The starting design was a 119-residue nanobody set against a largely helical face of the DNA N-6-adenine-methyltransferase of Haemophilus phage HP1.

Target sequence: MMTKSNTKKSDKDLWATPWWVFHYAEQYFNIKFDLDTCAMEHNTKVKNFITPEQNTLTADWQGRYCWMNPPYSNPLPFVLRAISQSVLHNKTVVMLLNVDGSTKWFDMCVRNAKEIVYITNSRIPFINNETGEETDQNNKPQMLVLFEPKAPYGSLKSSYVSLHEMKEKGMLQ

Starting nanobody: QLQLQESGPGLVKPSETLSLTCTVSGGSISSDAYIWGWIRQPPGKGLEWIGHILFLDYIFYEPSLENRVTISVDTSKNQFSLKLSSVTAADTAVYYCARYDLYSRSDHRGQGTLVTVSS

Backbone model:
Amino acid sequence: MMTKSNTKKSDKDLWATPWWVFHYAEQYFNIKFDLDTCAMEHNTKVKNFITPEQNTLTADWQGRYCWMNPPYSNPLPFVLRAISQSVLHNKTVVMLLNVDGSTKWFDMCVRNAKEIVYITNSRIPFINNETGEETDQNNKPQMLVLFEPKAPYGSLKSSYVSLHEMKEKGMLQ
Amino acid sequence: QLQLQESGPGLVKPSETLSLTCTVSGGSISSDAYIWGWIRQPPGKGLEWIGHILFLDYIFYEPSLENRVTISVDTSKNQFSLKLSSVTAADTAVYYCARYDLYSRSDHRGQGTLVTVSS
């Protein structure tokens, strides 16, 4: 049964991460994700997920290895949520975010992440949840951000993967 | 030298509201480098986070308590507070206010205050 919404569309309703991005993250970080923190039933990457109505900023995160592709209109509270879940509740969190180096939330990623993987040489073609088609309208590069519970100060590793390589590796089984 | 001090009533009746204040000295609560929050330790149990504050504007609560808990900030007094409504005996605990330093990955706690929920 579909529930009709009469509110304006948001990132949560329009765009999904391609599966090969998610699979690349699992392979690269050697993680089996057990929670998708920002998903709906039709686009979740993990069976166990938190919906917009449940609200990942307030809901209990019932997982140890968490995937997070948050809304991009205001990423700061989601970055802070991921950091606090990692450092206070012993969770490993991988976020998919735009690269925007002058923002406060990017600064928080740099200070608190164990690793940032920059995606180079193109941009992720996010999937329109209504049509199933890839978009070519993504005008910002993306990064994967790894938060681990006990990453020491100054432990940040910056890594790079071309989009082509990410897709090739993420499509392998 | 940073000091956190809990204050408030040590005895609260069932169904009433538990109210505590943390007074911070030797540092400012206005910072994005710290998480400020409340922790409790029920008798015979481990420490439990109740909720915490980032950027003064972002307050996160433990889900099991979210419908009963309010954390607020008074920057003019360099204080933050806890209210926990509809208390039961299960809410009897030592309550601590705390600061977690995101930069150094270390925490500081107050000395704690015992709050007993009893008729």

Every structure and effect described here came from computational prediction rather than measurement. Numbering runs sequentially along each chain, without an antibody scheme.

The binder's CDR2 laid Leu54, Phe55, Tyr58 and Phe60 around target Leu80, while its His52 hydrogen-bonded to target Ser84. Binder Ile35, Trp49 and Tyr100 gathered around target Leu88. In CDR3, Arg105 hydrogen-bonded to the target backbone at Asn112 and Ala151.

## Variant 1

With p.Tyr58Leu and p.Arg105Phe, binding was predicted to be severely compromised. Binder Tyr58 had covered target Leu76, Pro77 and Leu80, and phenylalanine could not supply Arg105's hydrogen bonds. The variant had no reliable placement, so its contacts could not be interpreted. The starting design remained the incumbent.

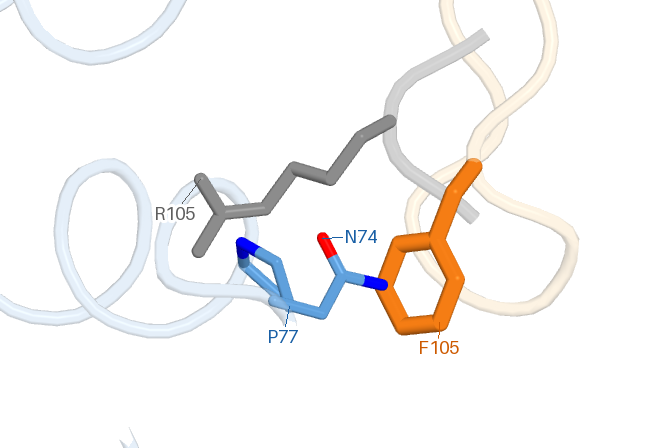
The p.Arg105Phe site near target Asn74 and Pro77, with the old binder laid onto the new pose (old side chain gray, new orange, target residues blue). Throughout, dashed lines are the polar contacts of just the one model drawn; the text follows the consensus of the predictions, so the two can differ.

## Variant 2

The pair p.Ala33Asp and p.Phe55Leu seemed to help predicted binding greatly. In CDR1, Ala33 had made no stable contact, whereas Asp33 formed a salt bridge with target Arg111. Leu55 kept phenylalanine's contacts with target Leu76, Leu80 and Lys104. The charge pairing, the smaller hydrophobic side chain or both may have been responsible. Both substitutions were carried forward.

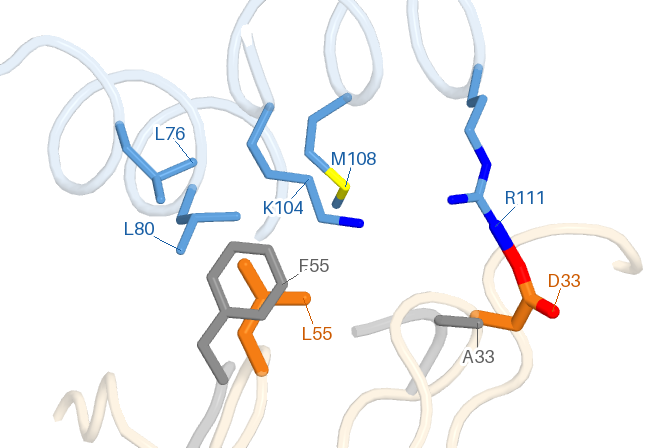
The p.Phe55Leu and p.Ala33Asp sites with target Leu76, Leu80, Lys104, Met108 and Arg111.

## Variant 3

The expected effect of p.Asp33Leu and p.Asp57Glu on affinity was detrimental. Leu33 gave up the salt bridge and only grazed target Arg111 and Tyr153, perhaps leaving a nonpolar group poorly buried. In CDR2, Asp57 had brushed the target's first two methionines, and Glu57 had no lasting partner. The incumbent stayed.

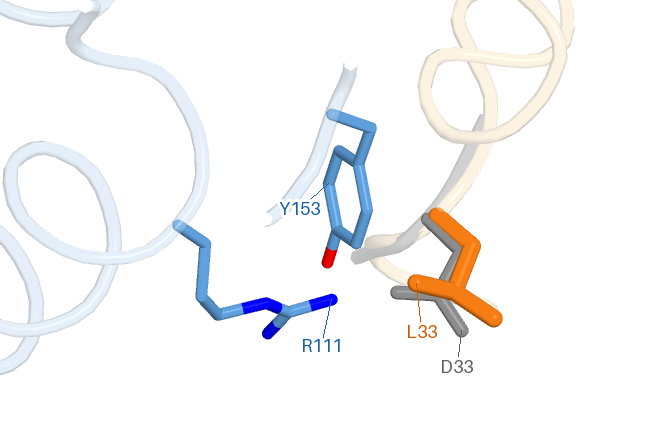
The p.Asp33Leu site with target Arg111 and Tyr153.

## Variant 4

Under p.Leu55Tyr and p.Arg105Asp, modelled binding was far worse. The binder shifted, with Tyr55 leaving target Leu76 and Lys104 for Met108 and a hydrogen bond to Asn112. Asp105 lost arginine's hold on target Val87 and the Asn112 backbone. Either the bulkier ring or the short, oppositely charged aspartate could have displaced the binder, and neither was kept.

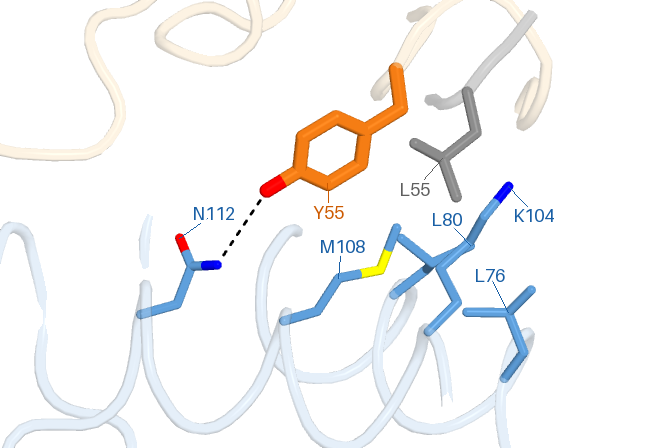
The p.Leu55Tyr site with target Leu76, Leu80, Lys104, Met108 and Asn112.

## Variant 5

The prediction for p.Leu54Ile, p.Asp57Glu and p.Tyr103Arg read as a probable gain in affinity. Ile54 rested on target Leu80 as leucine had, and Glu57 dropped a faint contact with the target's N-terminus. Arg103 reached target Tyr153, where the incumbent's Tyr103 had no steady contact. Arginine can interact favorably with aromatic rings, but its share of the gain was not isolated. All three entered the incumbent.

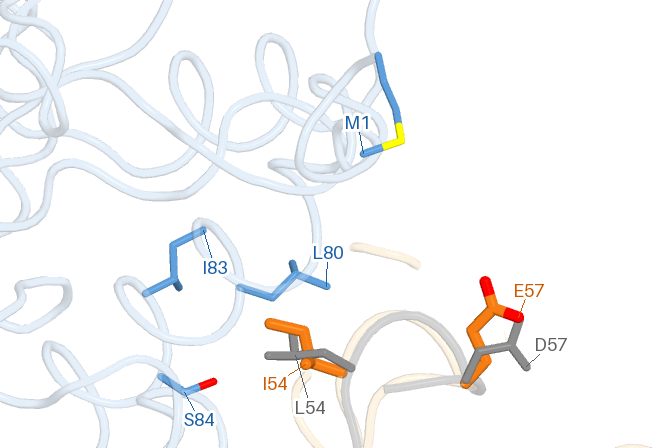
The p.Leu54Ile and p.Asp57Glu sites with target Met1, Leu80, Ile83 and Ser84.

## Variant 6

Once the binder acquired p.Ser31Asp and p.Asp107Leu, the complex was computed to be slightly more stable. Neither position, in CDR1 and CDR3 respectively, held the target before or after. Binder Asp32 gained a salt bridge to target Arg111, and framework Trp49 met target His89, suggesting an indirect effect. Both substitutions were retained.

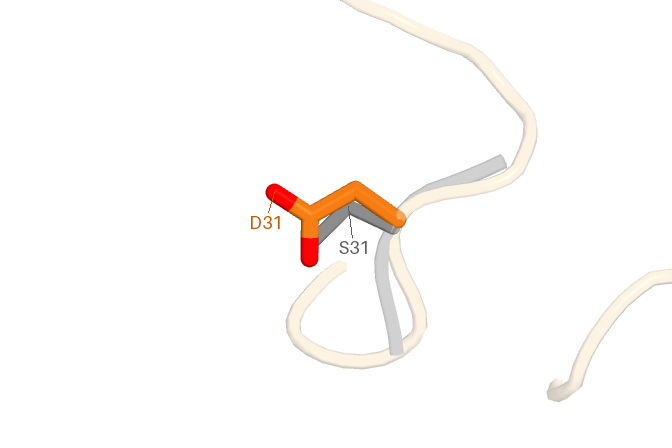
The p.Ser31Asp site, with no target residue close enough to draw.

## Variant 7

With p.His52Asn and p.Arg105Met, binding was predicted to suffer. Asn52 hydrogen-bonded to target His89 instead of Ser84. Met105 lay against target Asn112 and Tyr153 but could not donate arginine's hydrogen bond. The binder moved, and its Asp32 and Asp33 parted from target Arg111, so the original hydrogen bonds may have helped fix its position. The incumbent stood.

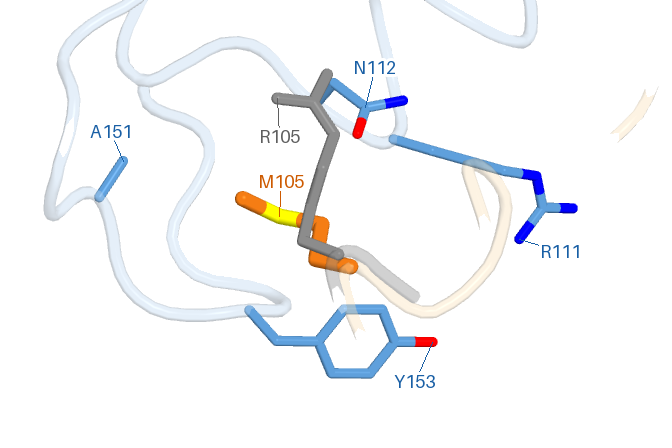
The p.Arg105Met site with target Arg111, Asn112, Ala151 and Tyr153, the old binder overlaid on the new pose.

## Variant 8

Together, p.Asp31Ser, p.Asp33Leu and p.Ile54Asn seemed to hurt modelled binding. Binder position 31 stayed out of contact, and Leu33 traded the bridge to target Arg111 for contact with Tyr153. Asn54 remained on target Leu80 and added a hydrogen bond to Ser84, which may not have repaid burying an amide. Binder Arg105 also lost its grip. None was adopted.

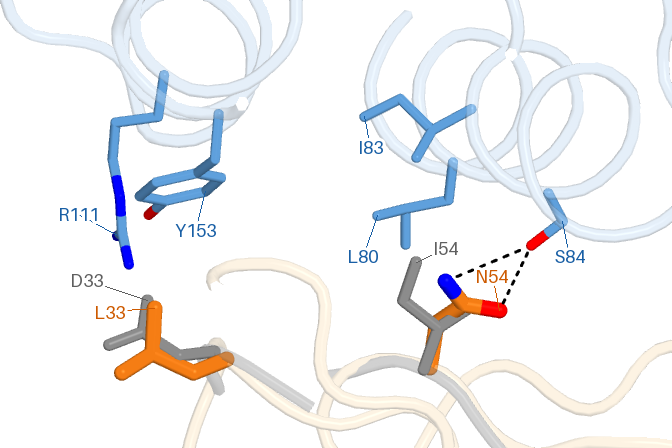
The p.Ile54Asn and p.Asp33Leu sites with target Leu80, Ile83, Ser84, Arg111 and Tyr153.

## Variant 9

The computed effect of p.Phe60Val and p.Leu102Tyr on affinity was strongly detrimental. Phe60 had spanned target Leu57, Leu80 and Arg81, while valine reached only Arg81. Leu102 had rested on target Val87, but tyrosine engaged target Asp107, Met108, Arg111 and Asn112 in a shifted pose. Lost hydrophobic cover or added CDR3 bulk could explain the decline. The incumbent was unchanged.

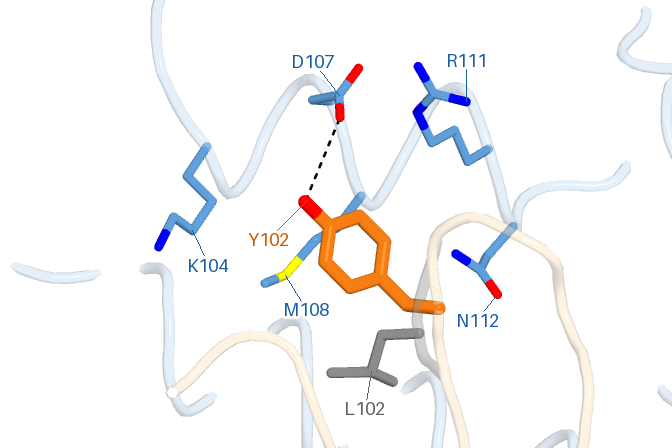
The p.Leu102Tyr site with target Lys104, Asp107, Met108, Arg111 and Asn112, the old binder overlaid on the new pose.

## Variant 10

Under p.Asp33Ala and p.Ser104Arg, predicted binding was essentially unaffected. Binder position 104 had no stable contact in either form, and the bridges from Asp33 and Asp32 to target Arg111 both disappeared. Unless Arg104 compensated indirectly, those bridges mattered less than they appeared to, which would point toward Leu55 in variant 2. The incumbent was kept.

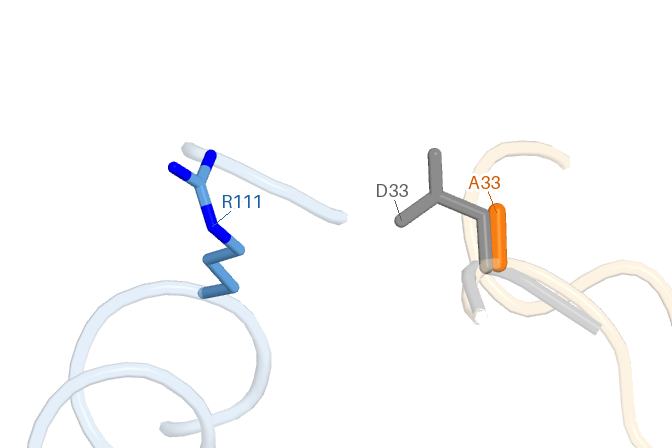
The p.Asp33Ala site with target Arg111.

## Variant 11

The prediction for p.Ile35Met and p.Arg103Lys read as probably no real difference in affinity. Met35 took over isoleucine's contact with target Leu88, and Lys103 lay against target Tyr153, which arginine by then only skimmed. Each preserved the side chain's general character, a plausible reason for the tolerance, although binder Asp32 lost its salt bridges. Neither was carried forward.

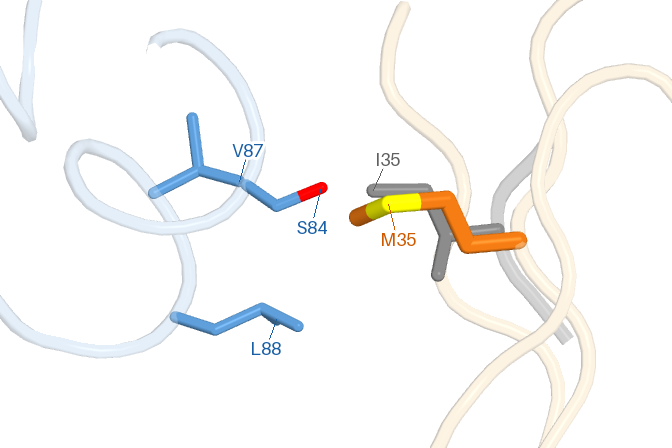
The p.Ile35Met site with target Ser84, Val87 and Leu88.

## Variant 12

Once the binder acquired p.His52Asp, p.Phe60Asp and p.Arg105Trp, the complex was expected to be much less stable. Asp52 switched from target Ser84 to His89. Asp60 formed a salt bridge with target Arg81 but abandoned Leu57 and Leu80. Trp105 left target Val87 and spread over Asn112, Pro152 and Tyr153. The pose changed, and the new polar contacts apparently did not replace what was lost. The incumbent remained.

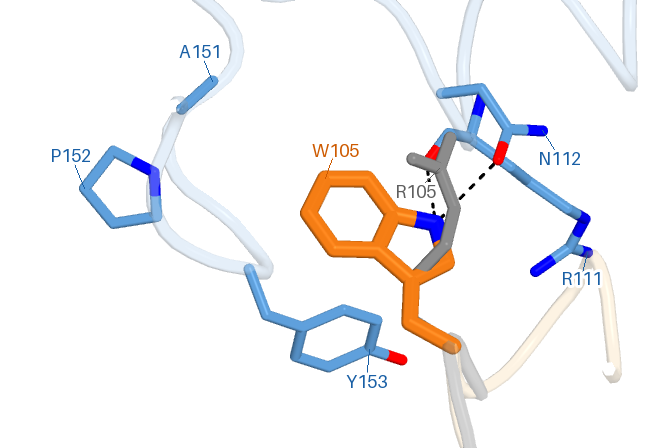
The p.Arg105Trp site with target Arg111, Asn112, Ala151, Pro152 and Tyr153, the old binder overlaid on the new pose.

## Variant 13

With p.Asp31Ser and p.Arg103Tyr, binding was predicted to be much weaker. Position 31 still had no partner, while Tyr103 moved away from target Tyr153 to Asp107, Met108 and Arg111. The binder shifted and CDR1 lost its bridges to Arg111. Both restored residues had been present in early incumbents, so the contacts did not readily explain so large a loss. Neither reversion was kept.

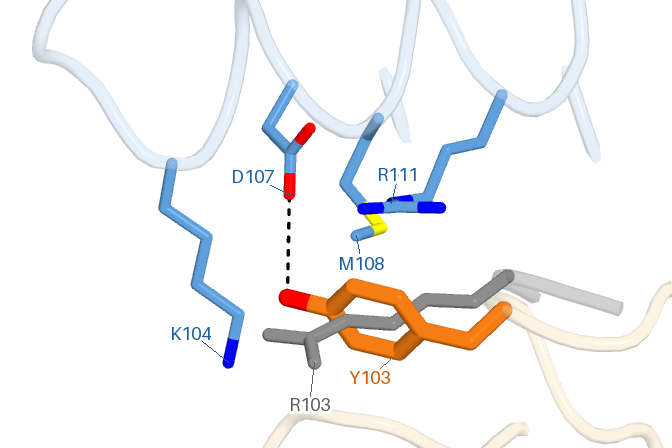
The p.Arg103Tyr site with target Lys104, Asp107, Met108 and Arg111, the old binder overlaid on the new pose.

## Variant 14

The pair p.Ile35Trp and p.Leu55Gln seemed to hurt computed binding badly. Trp35 extended beyond target Leu88 to Ile83, Ser84 and Val87. Gln55 scarcely reached target Leu76, Leu80, Lys104 and Met108, all of which leucine had covered. The large ring may have propped the interface open, or glutamine may have suited that mostly nonpolar patch poorly. The incumbent held.

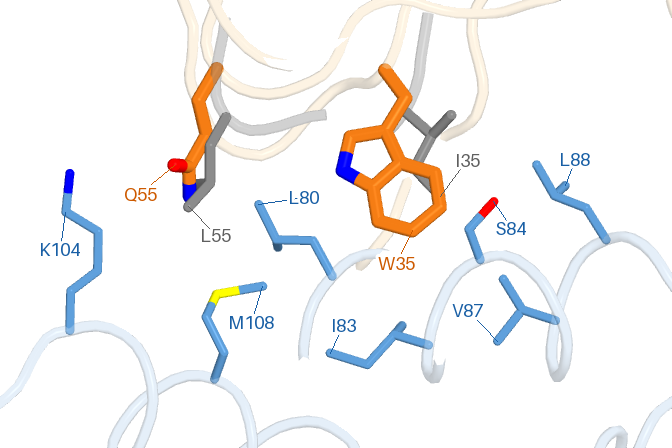
The p.Ile35Trp and p.Leu55Gln sites with target Leu80, Ile83, Ser84, Val87, Leu88, Lys104 and Met108.

## The final design and the target's preferences

Variant 6 was the best overall, with a confidently modelled interface and far better predicted binding than the start. It carried p.Ser31Asp, p.Ala33Asp, p.Leu54Ile, p.Phe55Leu, p.Asp57Glu, p.Tyr103Arg and p.Asp107Leu.

Final nanobody: QLQLQESGPGLVKPSETLSLTCTVSGGSISDDDYIWGWIRQPPGKGLEWIGHIILLEYIFYEPSLENRVTISVDTSKNQFSLKLSSVTAADTAVYYCARYDLRSRSLHRGQGTLVTVSS

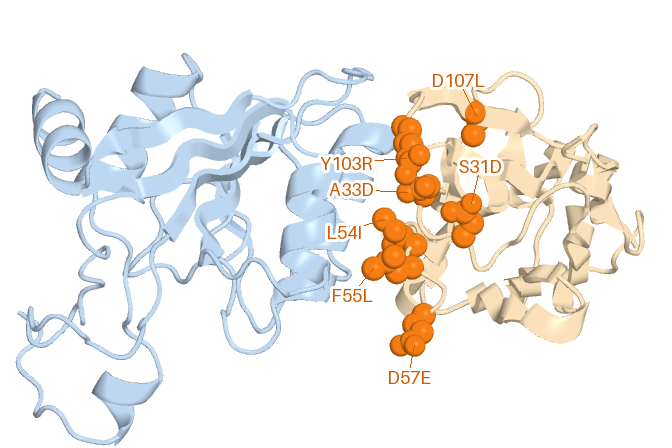
The final complex, with the target pale blue, the binder pale orange and side chains that differ from the start as orange spheres.

Because substitutions came in groups, preferences at single positions remained inferences. The predictions favored hydrophobic cover around target Leu80 from binder Ile54, Leu55, Tyr58 and Phe60, and around target Val87 and Leu88 from binder Trp49, Tyr100, Leu102 and isoleucine or methionine at 35. They also favored binder His52 bonded to target Ser84, binder Arg105 bonded to the target's Asn112 backbone, and arginine or lysine at binder position 103. Acidic CDR1 residues complemented target Lys104 and Arg111, though their salt bridges appeared dispensable.

The predictions disfavored combinations that put polar residues at binder positions 54, 55 or 60, shrank the aromatics at 58 or 60, placed leucine at 33, or introduced large rings at 35, 55, 102 or 103. Every variant that replaced His52 or Arg105 was also predicted to bind less well.